The surface covered by this nanobody, on a DsrE/DsrF/DsrH-like protein from Actinomycetota, took in the ends of two helices, the loops after them and the adjoining strands.

Target: MPRKHLVFFTAADPRTDPGPTWSAYHFAEVAARAGLDAEVRLAGDAVRVAQPDGIADDDRGKELRAKVEAAAGGPFLVSL

Starting nanobody: EVQLVESGGGLVQAGGSLRLSCVASGITLRNNKNAWYRQPPGNERDWVATIFRGNTYYADSVKGRFTVSRDNAKNTLYLQMNSLEPEDTATYYCWDVTARIWGQGTLVTVSS

Structure prediction before any mutation:
């Protein structure tokens, strides 16, 4: 059976509201590690995760930064 | 036509080693994110390892025992499996994350 392509979408600004972007990465990681075809789609302000200062410096932002770094090894893509 | 074809599976005793190959045709693996998965009998597929941009990443259960590598000239992805345990018994699949293409699988059975 062909697997559906699961897209976890976020447009939330990771500098002011890192939570939704954290969730998109987290759920894509969980799905992909379980063998599902997962992807993170960044739109709007969420594209700021690619910028040097685009993620908040507080505890929530540190958690998001760790997720973004881990995505390099995750078996899923991140797209804009 | 795009294909990934795994080979090298078989029966091996616990503590033994196997090397799996995944030959790609119709795509070039060099710049893609590639992964190995396994599906134990009666269970879901589980991620095993990823290779991307010269870096390798592993599930905790296989770290130190498995090594993923790629030969770009042969357009082939490898999984070297050492110190095999019965829990490693599974059908092993290669997955090209970038092209979103699965191989057909190769069965590895580890006996105690």

On the target, one helix ran out through A32 and R33 into G35, and the other through A70 to G73 into the G74-P75-F76 loop, with H5, D37 and L77 on strands. The nanobody met this patch with its CDRs and framework residues such as Y37 and W47. Numbering is sequential along each chain rather than by an antibody scheme.

Nothing here was measured experimentally; all structures and binding effects are computational predictions. Each trial made one replacement in the template, meaning the best nanobody so far.

## Trial 1: A35L

Per the model, A35L probably lowered affinity sharply. The binder's A35, in CDR1, had only grazed target P75, and with leucine no reliable complex emerged. There may be little room for a larger side chain here.

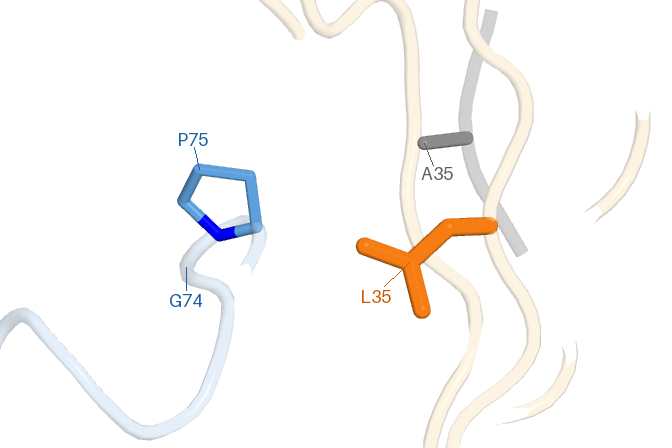
A35L near target G74 and P75, with the old side chain gray, the new one orange and target residues blue. Here and below, any dashes link polar atoms that lie close in one sampled model; only those that persist from model to model count as bonds in the text.

## Trial 2: V97I

The predicted consequence of V97I was roughly preserved binding. Valine in CDR3 lay against target P75, F76 and L77, and isoleucine did the same. Both are hydrophobic and beta-branched, and the extra carbon apparently added little, so valine stayed.

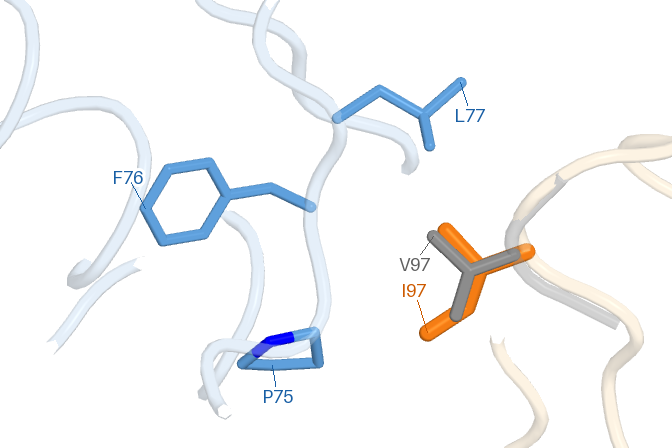
V97I beside target P75, F76 and L77.

## Trial 3: K33Y

K33Y was predicted to impair binding severely. This CDR1 lysine had hydrogen-bonded to the backbone of target A71, A72, G74 and F76, while the tyrosine variant could not be placed with confidence. An ammonium group suits the free carbonyls at a helix end, and tyrosine probably could not reproduce that arrangement.

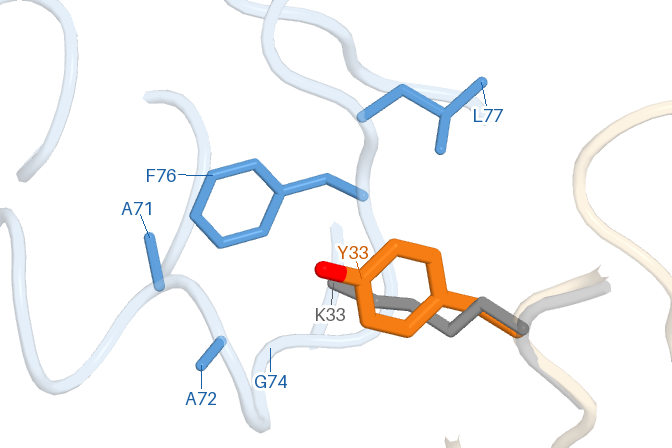
K33Y overlaid on the template's pose, with target A71, A72, G74 and F76.

## Trial 4: T50R

Per the model, T50R probably cost a great deal of affinity. The CDR2 threonine had rested on target G73 and hydrogen-bonded to its backbone. Arginine gave no dependable pose, perhaps because it was too large for so close an approach.

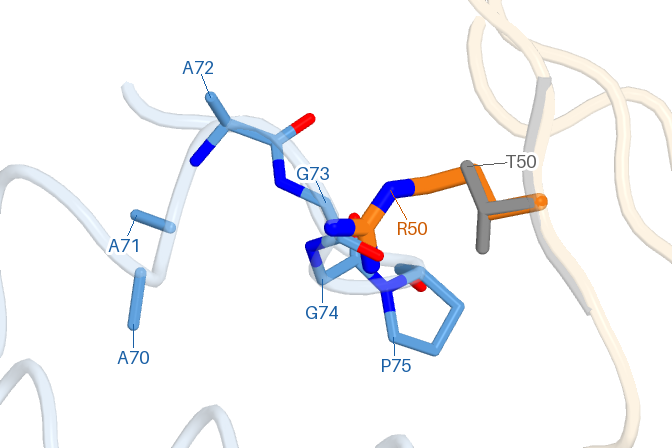
T50R overlaid on the template's pose, with target A70 through P75.

## Trial 5: R100F

The computed consequence of R100F was much weaker binding. The CDR3 arginine had lain against target H5 and D37, hydrogen-bonding to the first and forming a salt bridge with the second. Phenylalanine can do neither, which may be why the complex became uncertain.

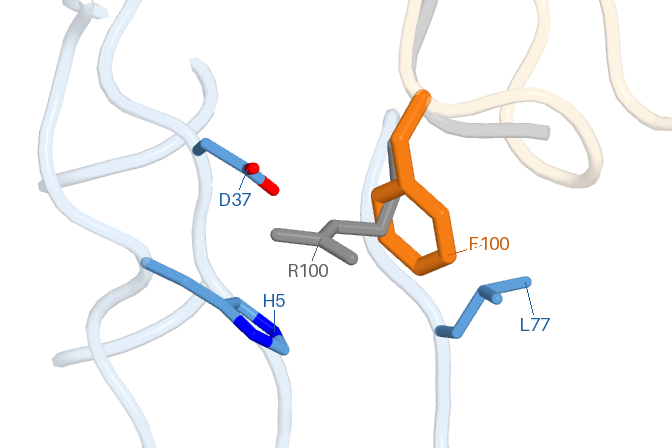
R100F overlaid on the template's pose, with target H5, D37 and L77.

## Trial 6: A35S

A35S probably impaired binding badly, by this prediction. Alanine's light touch on target P75 gave way to no convincing pose. Serine is barely larger, so crowding cannot explain both replacements here. The position may need to be both small and nonpolar, though the contacts do not establish that.

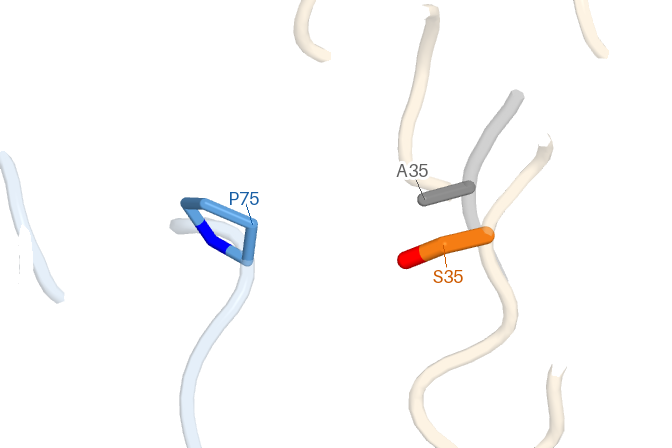
A35S beside target P75.

## Trial 7: W95V

Per the model, W95V probably lowered affinity. The CDR3 tryptophan had leaned on target D37, whereas valine made no consistent contact, presumably being too short. The binder's W102 came to rest on target G35, but that evidently did not compensate.

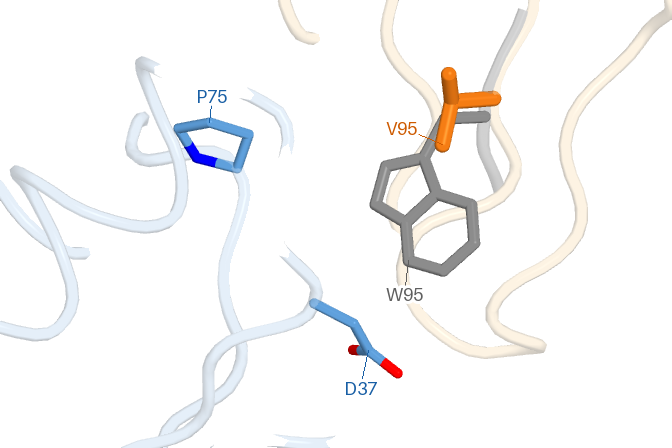
W95V with target D37 and P75.

## Trial 8: T98N

The predicted consequence of T98N was strengthened binding, and it became the template. Threonine in CDR3 had only brushed target L77, while asparagine packed against it. No new hydrogen bond to the target appeared, so a closer fit is the likeliest explanation.

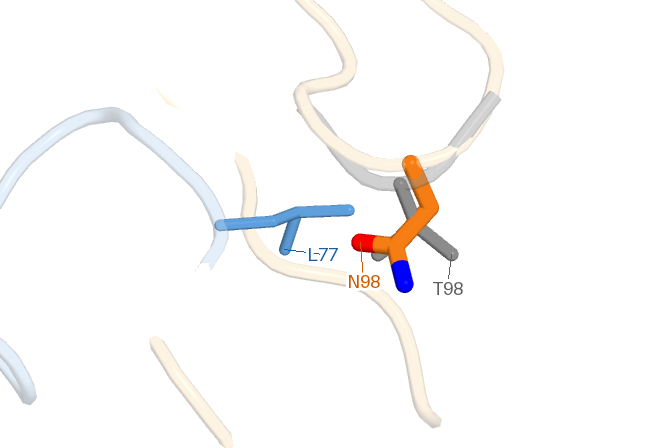
T98N beside target L77.

## Trial 9: V97F

V97F was expected to impair binding heavily. Valine's contacts with target P75, F76 and L77 were replaced by an unresolved binding mode. Since isoleucine had been tolerated, the aromatic ring probably had the wrong size or shape.

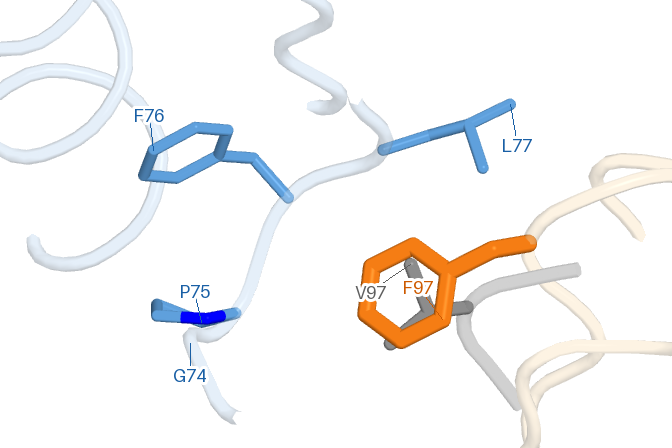
V97F with target G74, P75, F76 and L77.

## Trial 10: R100I

Per the model, R100I probably reduced affinity steeply. Isoleucine left no trustworthy pose where arginine had engaged target H5 and D37. As with phenylalanine, a purely hydrophobic side chain seemed a poor partner for these polar residues.

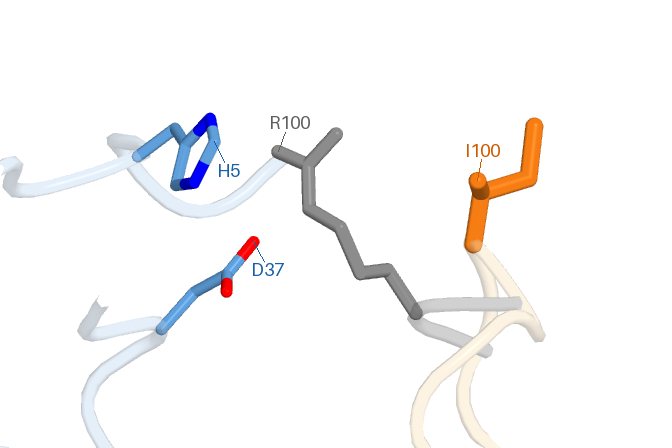
R100I overlaid on the template's pose, with target H5 and D37.

## Trial 11: F52G

The modelled consequence of F52G was greatly weakened binding. The CDR2 phenylalanine had scarcely reached target A72, yet glycine left the placement unsettled. That slight contact does not explain the loss; the ring may have supported the loop, or glycine may have made it too flexible.

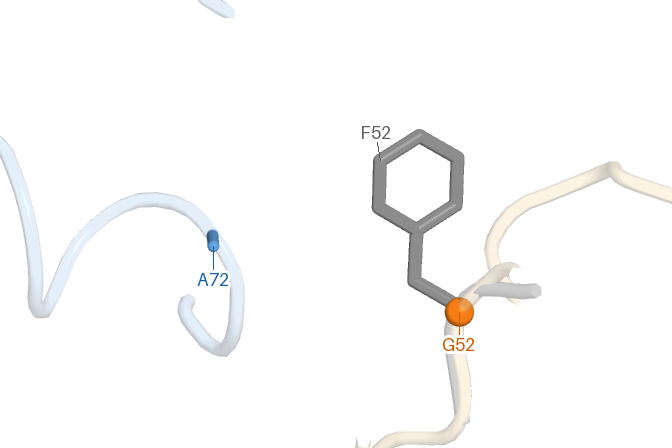
F52G overlaid on the template's pose, with target A72.

## Trial 12: W95K

W95K probably improved binding, according to the prediction, and joined T98N in the template. Where tryptophan had merely packed against target D37, lysine formed a salt bridge, while the binder's R100 lost its own bridge to that aspartate. The binder's Y37 also gained contact with target R33, and W102 with target G35. Set against valine, this suggests that the position benefits from reach, especially with a positive charge.

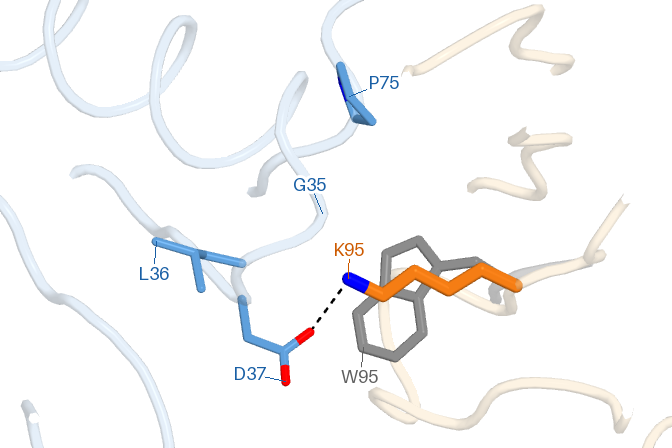
W95K with target G35, L36, D37 and P75.

## Trial 13: V97M

Per the model, V97M probably lowered affinity by a wide margin. Methionine kept valine's contacts with target P75 and L77 but lost F76. The binder's K33 picked up target L77, while Y37 came away from target R33 and P75. The longer chain seems to have shifted its neighbours, consistent with a site suited to compact, branched residues.

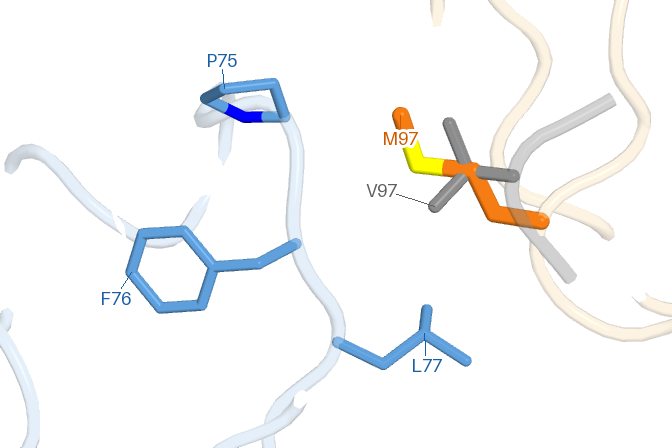
V97M beside target P75, F76 and L77.

## Trial 14: R100Q

The computed consequence of R100Q was weakened binding. Glutamine still lay against target H5 and D37 but lacked arginine's hydrogen bond to H5, and the binder's Y37 lost target R33. Arginine therefore seemed useful even without its salt bridge, with a polar substitute retaining only part of its role.

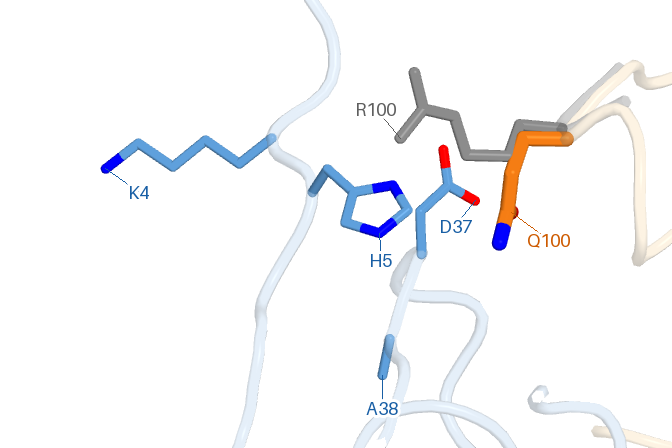
R100Q with target K4, H5, D37 and A38.

## Trial 15: T50H

T50H was predicted to impair binding markedly. Histidine spread over target G73, G74 and P75 but gave up threonine's hydrogen bond to G73. The binder's K33 lost its bond to target A72, and Y37 lost target R33 and P75. As with arginine, bulk here probably disturbed a close fit.

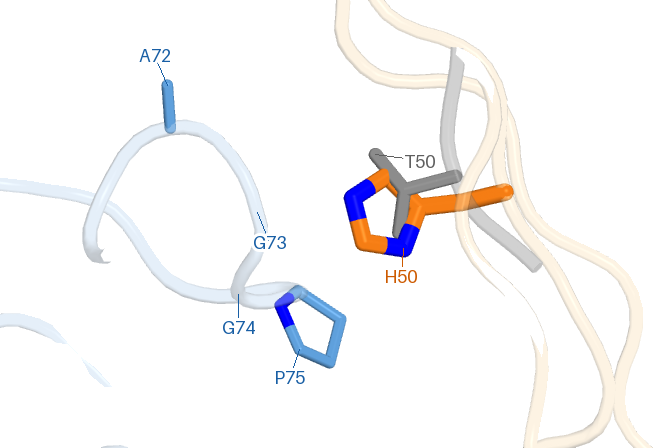
T50H with target A72, G73, G74 and P75.

## Trial 16: Y57R

Per the model, Y57R probably boosted affinity, and it was kept. The CDR2 tyrosine had lain on target A72 and G73. Arginine formed a salt bridge with target E29, hydrogen-bonded to the A70 backbone and packed along A70, G73 and G74, while the binder's T50 gained target G74.

These gains apparently outweighed a nearby like charge, target R33, and the same K33 and Y37 losses seen with T50H. Those losses alone were thus unlikely to explain that earlier result.

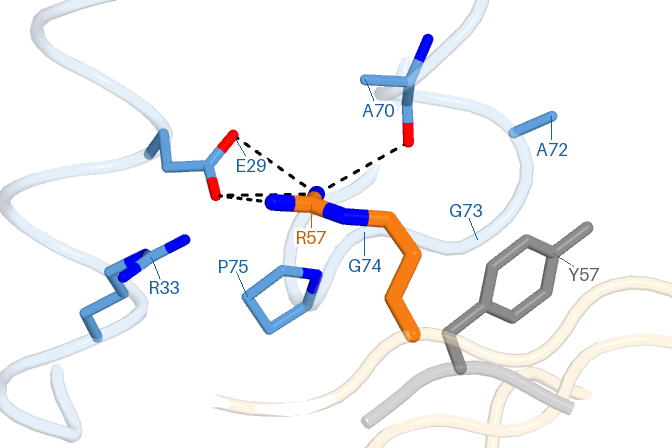
Y57R with target E29, R33, A70, G73 and G74.

## What the target wants

The best design carried Y57R, W95K and T98N. It had a confidently modelled interface and was predicted to bind far better than the starting nanobody.

Final nanobody: EVQLVESGGGLVQAGGSLRLSCVASGITLRNNKNAWYRQPPGNERDWVATIFRGNTRYADSVKGRFTVSRDNAKNTLYLQMNSLEPEDTATYYCKDVNARIWGQGTLVTVSS

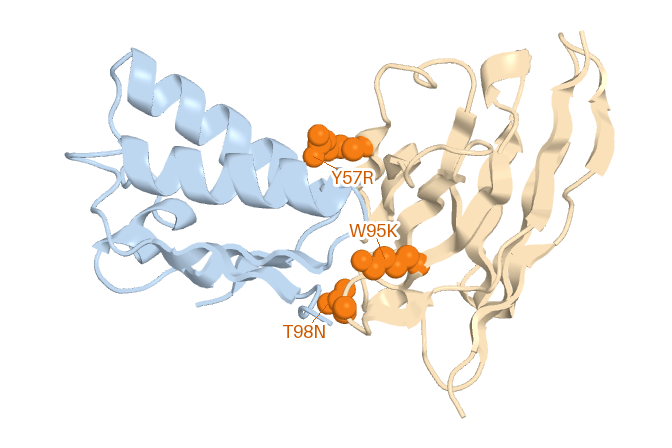
The final complex, with the target pale blue, the binder pale orange and side chains differing from the start as orange spheres.

The predictions favor long, positively charged side chains at particular binder positions: R57 for target E29, K95 for target D37, R100 for target H5, and K33 for the backbone of target A71, G74 and F76. The binder's Y37 and W47, never varied, also held the target backbone at A32 and R33.

Elsewhere they favor a close fit: alanine at binder position 35, threonine at 50 against target G73 and G74, and valine or isoleucine at 97 by target L77. Asparagine was preferred at 98, although its L77 contact did not persist in the final model.

They argue against bulk at binder positions 35 and 50, even when positively charged at 50, and against serine at 35, tyrosine at 33, valine at 95, phenylalanine or methionine at 97 and uncharged residues at 100. F52 is also worth keeping, since a residue with little target contact can still matter to predicted binding.